The starting design is a 124-residue nanobody modelled against a transcription factor zinc-finger domain-containing protein from Prauserella, of which the sequence here may be a single domain. Nothing has been tested at the bench: the structures and all changes in binding are computed predictions.

Target sequence: MSNMSDAVPCPRCHGQGVVLTAKIVRTQELIRICDECDAVWPPDADLDVRRFVDFGTYMERQGFPGLWDEIVEL

Starting nanobody sequence: DVQLVESGGGLVQPGGSLRLSCAYSGSTISNGAFDWYRQAPGKERELVAGIAKNYRGRADSTNYADSVKGRFTISRDSAKNTVYLQMNSLKPEDTAVYYCNAEVGRNWNSEDYWGQGTQVTVSS

The predicted pose of the binder on its target:
Amino acid sequence: MSNMSDAVPCPRCHGQGVVLTAKIVRTQELIRICDECDAVWPPDADLDVRRFVDFGTYMERQGFPGLWDEIVEL
Amino acid sequence: DVQLVESGGGLVQPGGSLRLSCAYSGSTISNGAFDWYRQAPGKERELVAGIAKNYRGRADSTNYADSVKGRFTISRDSAKNTVYLQMNSLKPEDTAVYYCNAEVGRNWNSEDYWGQGTQVTVSS
């Protein structure tokens, strides 16, 4: 039986972090996010090192603070 | 436009210290990740150290190549828009051009930005 969430080594931060599934509390949007470098991918996308957004940038463009209290790990 | 400007290189004797600076400007670059790379003549460019924001409320996450662990420290002063590489206990094999690199993710695309490089020479 597989884990309820699959952690994958982050391609952006040279393997220092793992990419986890999280939910943005305010919007209920699911994302995948690296726990060491804040790189964000869509929840069902391949982890492509050329196709991420920085969490701070993503949240700021929605008018939200790029703060860690804004998400919960699943 | 994003700009990265390295400074602080020079000639130093073995066992000495230098601090490199990478001054950055441009929108959203501070949300990205910064790396120092180096390239010695005839060799491939190699990662030296990296620093990135961490969403769990820690200051910054850092990483280092094995060859520099314990001797080099990467840091950031966000008020000055500058990333630093403190290099202690320098060795001749640290001789290289050092490059600052920023990886910035926008609109589901990442872009790499590079400075011009700064020469570090460690020589007896």
């Amino acid at each position: 039986m597989s884990n309820m969430s699959d952690a994958v080594p982050c391609p952006r931060c040279h393997g220092q972090g793992v990419v986890l599934t999280a939910k943005i509390v305010r919007t209920q949007e699911l994302i995948r996010i690296c726990d060491e470098c804040d790189a964000v991918w869509p929840p069902d996308a391949d982890l492509d090192v050329r196709r991420f957004v920085d969490f701070g940038t993503y949240m700021e463009r929605q008018g939200f603070p790029g703060l860690w209290d804004e998400i919960v790990e699943l | 436009d994003v700009q990265l400007v390295e400074s602080g290189g020079g000639l130093v004797q073995p066992g000495g210290s230098l601090r490199l600076s990478c001054a950055y400007s441009g929108s959203t670059i501070s949300n990205g990740a910064f790396d120092w790379y180096r390239q010695a003549p005839g060799k491939e460019r190699e990662l030296v150290a990296g620093i990135a924001k961490n969403y769990r409320g820690r200051a910054d996450s850092t990483n280092y190549a094995d060859s520099v662990k314990g001797r080099f420290t990467i840091s950031r002063d966000s008020a000055k828009n500058t990333v630093y590489l403190q290099m202690n206990s320098l060795k001749p094999e640290d001789t290289a051009v050092y490059y600052c690199n920023a990886e910035v993710g926008r609109n589901w695309n990442s872009e790499d930005y590079w400075g011009q490089g700064t020469q570090v020479t460690v020589s007896s």

Residues are numbered sequentially along each chain, not by an antibody scheme. The nanobody's CDR3 runs along target residues Val49 to Asp54, forming backbone hydrogen bonds, while its Trp108 rests on a largely hydrophobic patch. CDR2 meets the acidic stretch from target Asp35 to Asp38, and CDR1 reaches target Arg12, Thr57 and Glu60. Framework residues add contacts with target His14, Gln16 and Glu36. Each variant is built on and compared with the reference, the best design up to that point, which is initially the starting design.

## G105R in CDR3

Swap in G105R and the nanobody is predicted to be a far weaker binder. Gly105 hydrogen-bonds through its backbone to target Asp54, including that residue's main chain. With arginine, no reliable pose emerges. Although its charge complements aspartate, such a close backbone approach probably leaves little room for a side chain. Glycine stays.

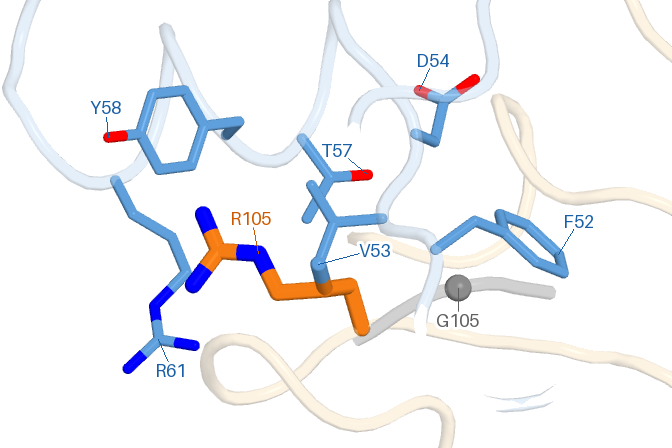
G105R near target Phe52, Asp54 and Arg61, with the old side chain in gray, the new one in orange and target residues in blue. These views use one predicted model apiece and draw its polar contacts as dashes; some don't hold up in repeat predictions, and the text doesn't count them.

## N54S in CDR2

Given N54S, the model expects essentially unaltered binding. Asn54 hydrogen-bonds to target Glu36, whereas the shorter serine only brushes target Asp35, Glu36 and Asp38. Binder Arg56 meanwhile gains contact with target Trp68. The hydrogen bond appears dispensable or compensated, and the reference is unchanged.

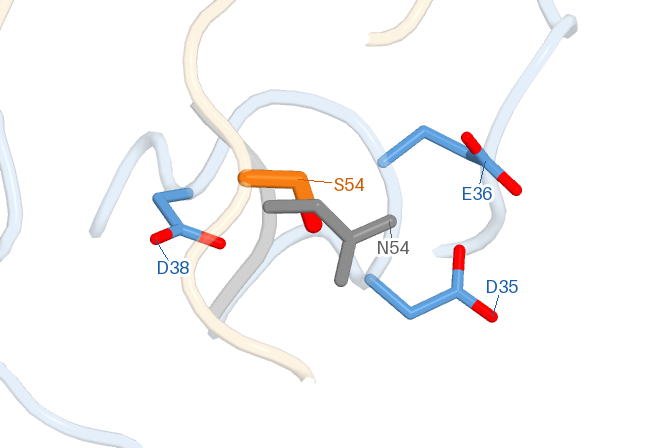
N54S beside target Asp35, Glu36 and Asp38.

## G32Y in CDR1

The G32Y variant is predicted to bind the target less well. Gly32 makes only glancing contact with target Arg12 and Asp54, and the tyrosine variant cannot be placed with confidence. A large ring may crowd this space, or the loop may need glycine's conformational freedom. The substitution is dropped.

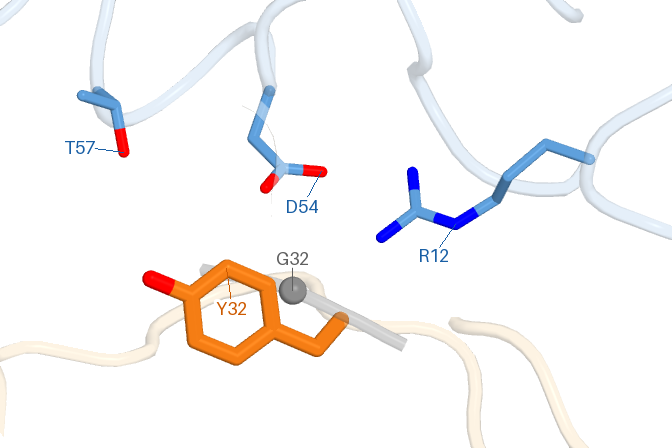
G32Y with target Arg12, Asp54 and Thr57.

## S110L in CDR3

With S110L in place, the design becomes a weaker binder in the model. Ser110 hydrogen-bonds to the backbones of target Val49 and Arg50 and lies against Arg50 and Phe52. The leucine variant has no dependable pose. Leucine adds bulk and lacks a hydroxyl, so it plausibly forfeits the bond to Val49. Serine is retained.

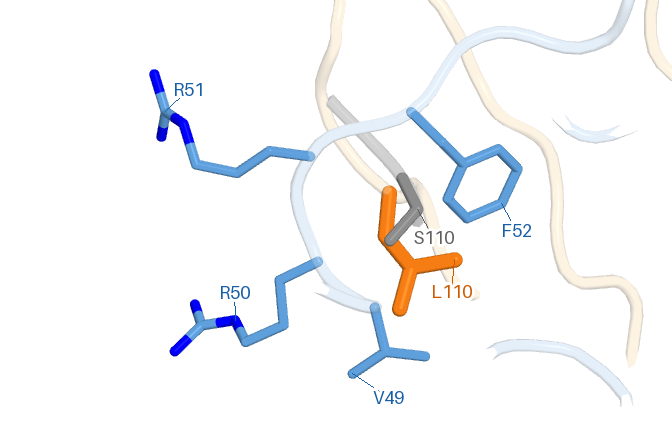
S110L alongside target Val49, Arg50 and Phe52.

## S110G in CDR3

For S110G, the model expects diminished binding. Glycine removes the side chain that serine sets against target Val49, Arg50 and Phe52, and the pose is again uncertain. Since both larger and smaller replacements fare worse, bulk alone is an unlikely explanation; the hydroxyl missing from both probably matters. Ser110 remains.

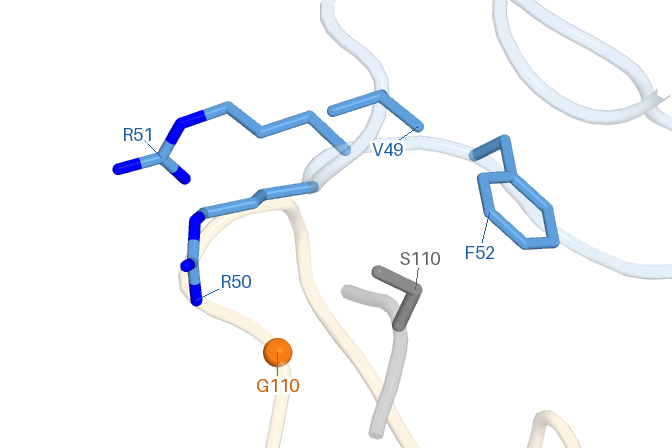
S110G, laid onto the earlier design's pose, with target Val49, Arg50 and Phe52.

## V104A in CDR3

As for V104A, the variant is computed to bind worse. Val104 only grazes target Phe52 and Asp54, yet alanine leaves the complex without a trustworthy pose. These faint contacts do not explain the loss, although the branched side chain may help shape CDR3. Valine is kept.

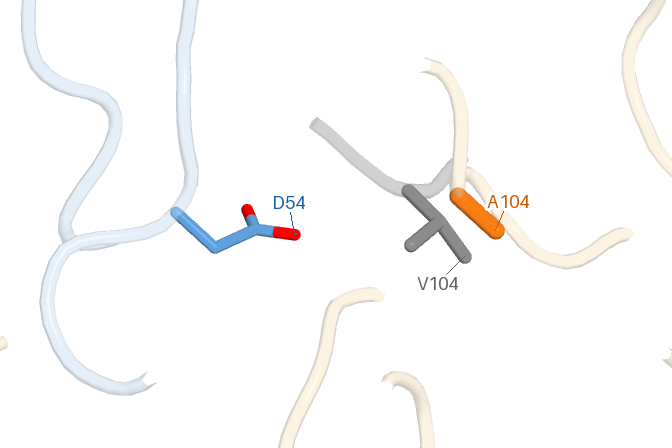
V104A, laid onto the earlier design's pose, near target Asp54.

## W108M in CDR3

Introduce W108M and the predicted result is a weaker binder. Trp108 spreads across target Val40, Trp41, Pro42, Val53 and Tyr58, while the methionine variant settles into no credible arrangement. Methionine is also hydrophobic, but its slender, flexible chain presumably cannot cover the patch as the broad indole does. The reference keeps tryptophan.

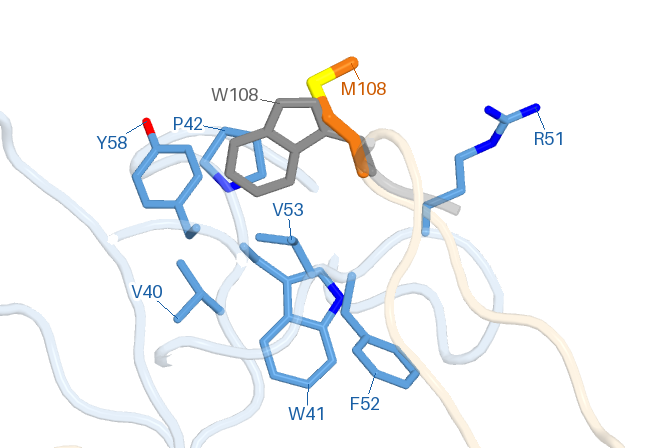
W108M, laid onto the earlier design's pose, among target Val40, Trp41, Pro42, Val53 and Tyr58.

## E103N in CDR3

Given E103N, the model expects improved binding. Glu103 forms a salt bridge and a backbone hydrogen bond with target Arg12; asparagine keeps the backbone bond and replaces the salt bridge with a hydrogen bond. Elsewhere, binder Arg56 gains a salt bridge to target Asp35, and binder Tyr55 trades target Ile33, Asp35 and Trp68 for Gly66 and Leu67.

A neutral amide may satisfy Arg12 at a lower cost in desolvation, though the shifts in CDR2 could also contribute. This variant becomes the reference.

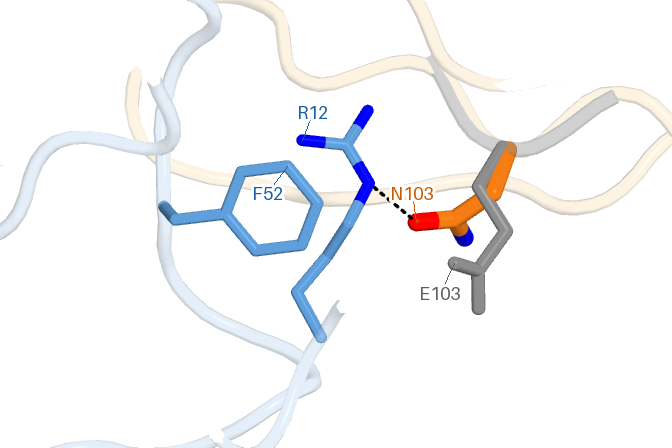
E103N with target Arg12 and Phe52.

## T28S in CDR1

The T28S variant is predicted to bind about as well as the reference. Thr28 rests against target Thr57, and serine, lacking the methyl group, hardly reaches it. This contact seems to contribute little, and the substitution is not carried forward.

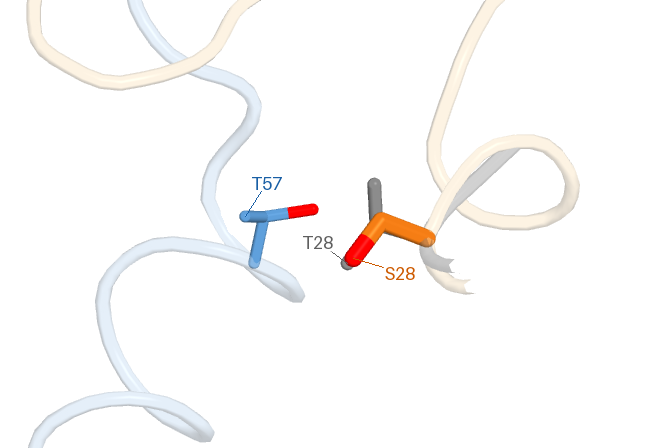
T28S next to target Thr57.

## A33L in CDR1

Swap in A33L and the model yields a stronger binder. Both alanine and leucine contact target Arg12, but leucine probably covers more of its aliphatic stem. CDR2 also adjusts: binder Tyr55 leaves target Gly66 and Leu67 for Ile33, Asp35 and Ile71, and binder Asn54 loses its packing against target Glu36. The gain may therefore not be wholly local. The new reference is E103N+A33L.

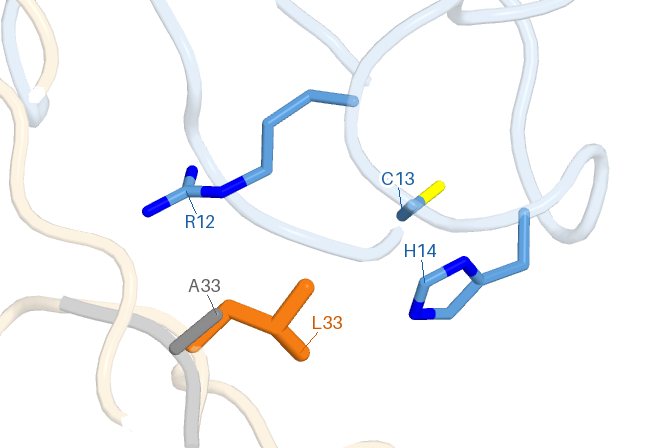
A33L beside target Arg12, Cys13 and His14.

## G105D in CDR3

With G105D, the model expects greatly diminished binding. In place of glycine's backbone bonds to target Asp54, there is no pose that can be trusted. Repulsion between aspartates may contribute, but the oppositely charged arginine also fared far worse, suggesting a shared problem of space or backbone geometry. Gly105 is preserved.

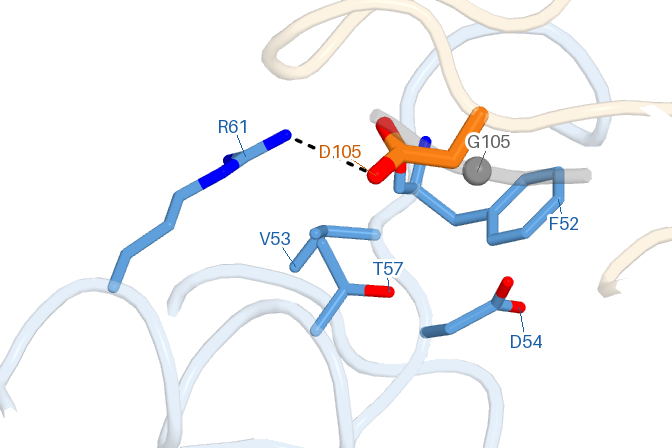
G105D near target Phe52, Val53 and Asp54.

## Y55G in CDR2

For the Y55G variant, the prediction is better binding. In the reference, Tyr55 lies against target Ile33, Asp35, Asp38, Ile71 and Glu73, hydrogen-bonding to Glu73 and, through its backbone, to Asp38. Glycine gives up the ring's contacts, keeps the Asp38 bond and adds a main-chain hydrogen bond with target Trp68, which binder Arg56 now also contacts.

Removing the ring apparently lets the loop sit closer, a fit worth more than the lost packing. The reference becomes E103N+A33L+Y55G.

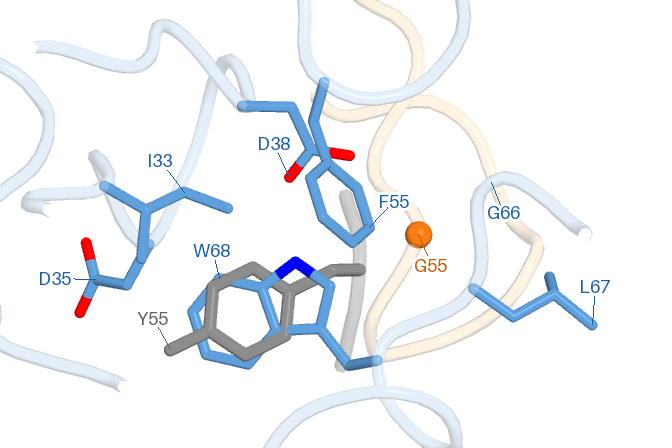
Y55G with target Ile33, Asp35, Asp38 and Trp68.

## G55L in CDR2

Put in G55L and the nanobody is predicted to bind more weakly. Leucine keeps the backbone bond to target Asp38 and touches Gly66, but loses the main-chain bond with Trp68. Added packing of binder Asp35 against target His14 and binder Asn54 against target Glu36 does not make up the difference. Neither tyrosine nor leucine forms the Trp68 bond, suggesting that bulk obstructs it. Glycine stays.

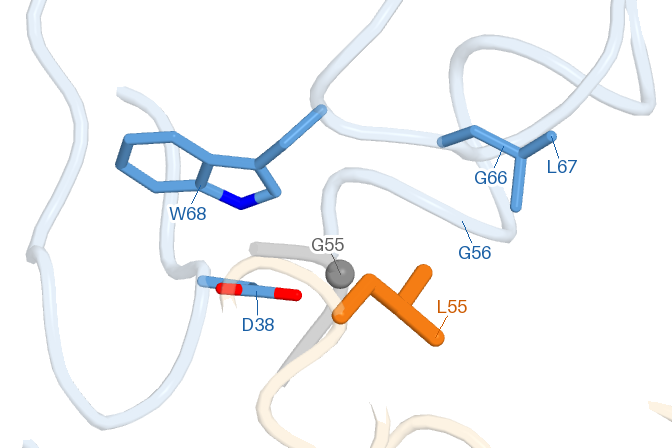
G55L with target Asp38, Gly66 and Trp68.

## K53I in CDR2

Given K53I, the model expects reduced binding. Lys53 lightly contacts target Glu36, Cys37, Asp38 and Glu60, while isoleucine only skims Cys37. CDR1 shifts too: binder Thr28 leaves target Thr57, and binder Asn31 loses its hydrogen bonds to Thr57 and Glu60. Instead, Asn31 engages target Asp54 and the Gly56 backbone, and binder Ser30 bonds to target Glu60.

Lysine's positive charge probably suits these acidic surroundings even without a salt bridge, and it is retained.

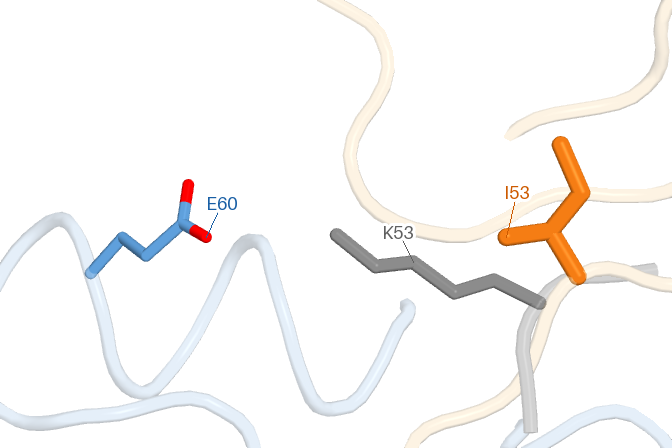
K53I near target Glu60.

## N109P in CDR3

The N109P variant is computed to bind less well. Asn109 shares a main-chain hydrogen bond with target Phe52; proline, which has no amide hydrogen, loses this bond and leans on target Arg50. Binder Trp108 slips from target Val40 and Trp41 toward Arg51, and binder Asn107 loses its bond to target Arg61, which the backbone of binder Arg106 takes up. Breaking the backbone pairing thus seems to unseat the neighbouring tryptophan. The substitution is discarded.

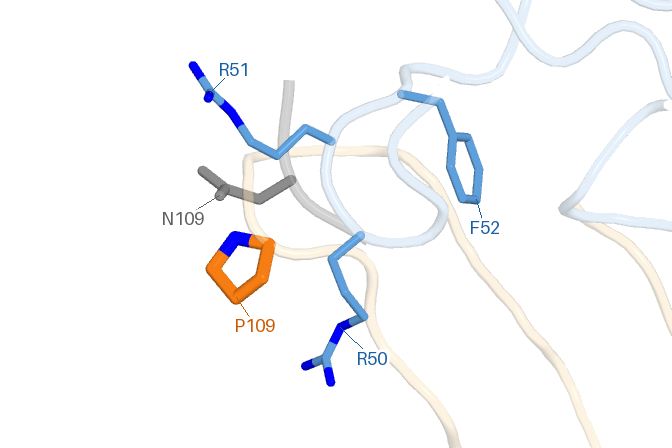
N109P alongside target Arg50, Arg51 and Phe52.

## R58Y in CDR2

Swap in R58Y and the design is predicted to bind much like the reference. Binder Arg58 touches target Leu67, whereas tyrosine makes no persistent contact with the target; binder Asn54 regains packing against target Glu36. The Leu67 contact appears minor, and the reference stands.

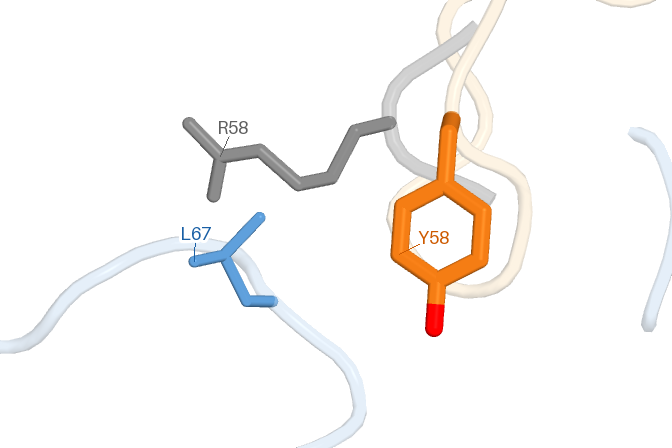
R58Y near target Leu67.

## N54S with glycine at position 55

Given N54S in this background, the model expects binding to stay about the same. Asn54 now hydrogen-bonds to the backbone of target Asp35, and serine makes only faint contact with target Asp35, Glu36 and Asp38. As before, losing the asparagine's bond has little apparent cost. The reference is unchanged.

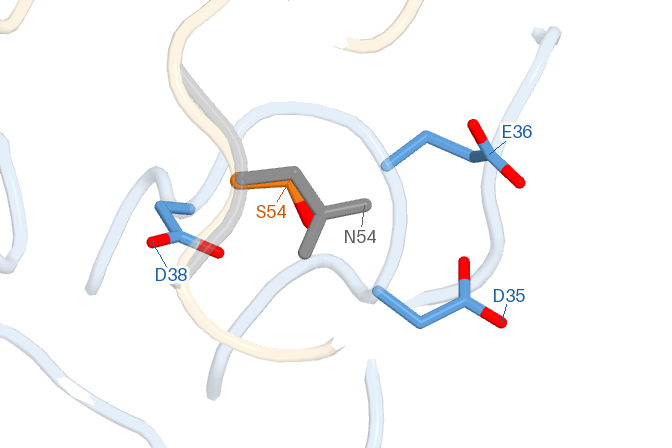
N54S in the Gly55 background, with target Asp35, Glu36 and Asp38.

## The resulting design and the target's preferences

The best design overall is E103N+A33L+Y55G. It is predicted to bind far better than the starting nanobody, and its interface is modelled with confidence.

Final sequence: DVQLVESGGGLVQPGGSLRLSCAYSGSTISNGLFDWYRQAPGKERELVAGIAKNGRGRADSTNYADSVKGRFTISRDSAKNTVYLQMNSLKPEDTAVYYCNANVGRNWNSEDYWGQGTQVTVSS

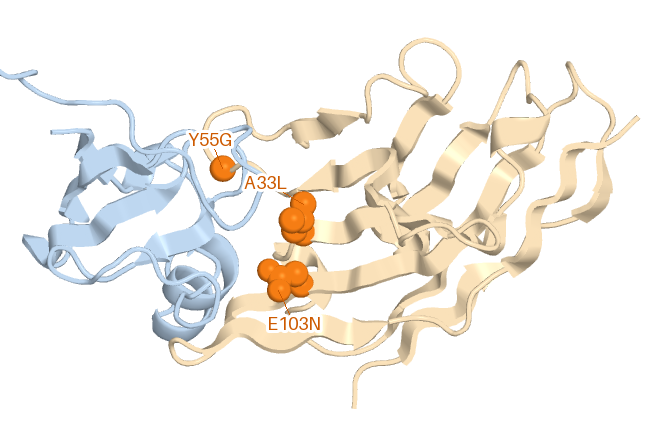
The whole final complex, with the target in pale blue, the binder in pale orange and the side chains that differ from the start as orange spheres.

The predictions favor a CDR3 that pairs its backbone with target Arg50, Phe52 and Asp54. This calls for glycine at binder position 105, a residue with a free backbone amide at 109, and serine's small hydroxyl side chain at 110. Tryptophan is preferred at 108 to cover the patch around target Val40, Trp41, Pro42, Val53 and Tyr58, and valine over alanine at 104, possibly for structural support.

At target Arg12, the predictions favor a neutral hydrogen-bonding side chain at binder position 103 and leucine's larger hydrophobic surface at 33. In CDR2 they favor glycine at 55, whose backbone reaches target Asp38 and Trp68, and lysine at 53 beside the target's acidic residues. Binder positions 28, 54 and 58 tolerate the substitutions tried.

The changes to avoid, on these predictions, are bulk at binder positions 32 and 55, a side chain of either charge at 105, proline at 109, isoleucine at 53, and loss of the ring at 108 or the hydroxyl at 110. Overall, this target appears to reward close backbone fit, supported by a few well-placed hydrophobic side chains.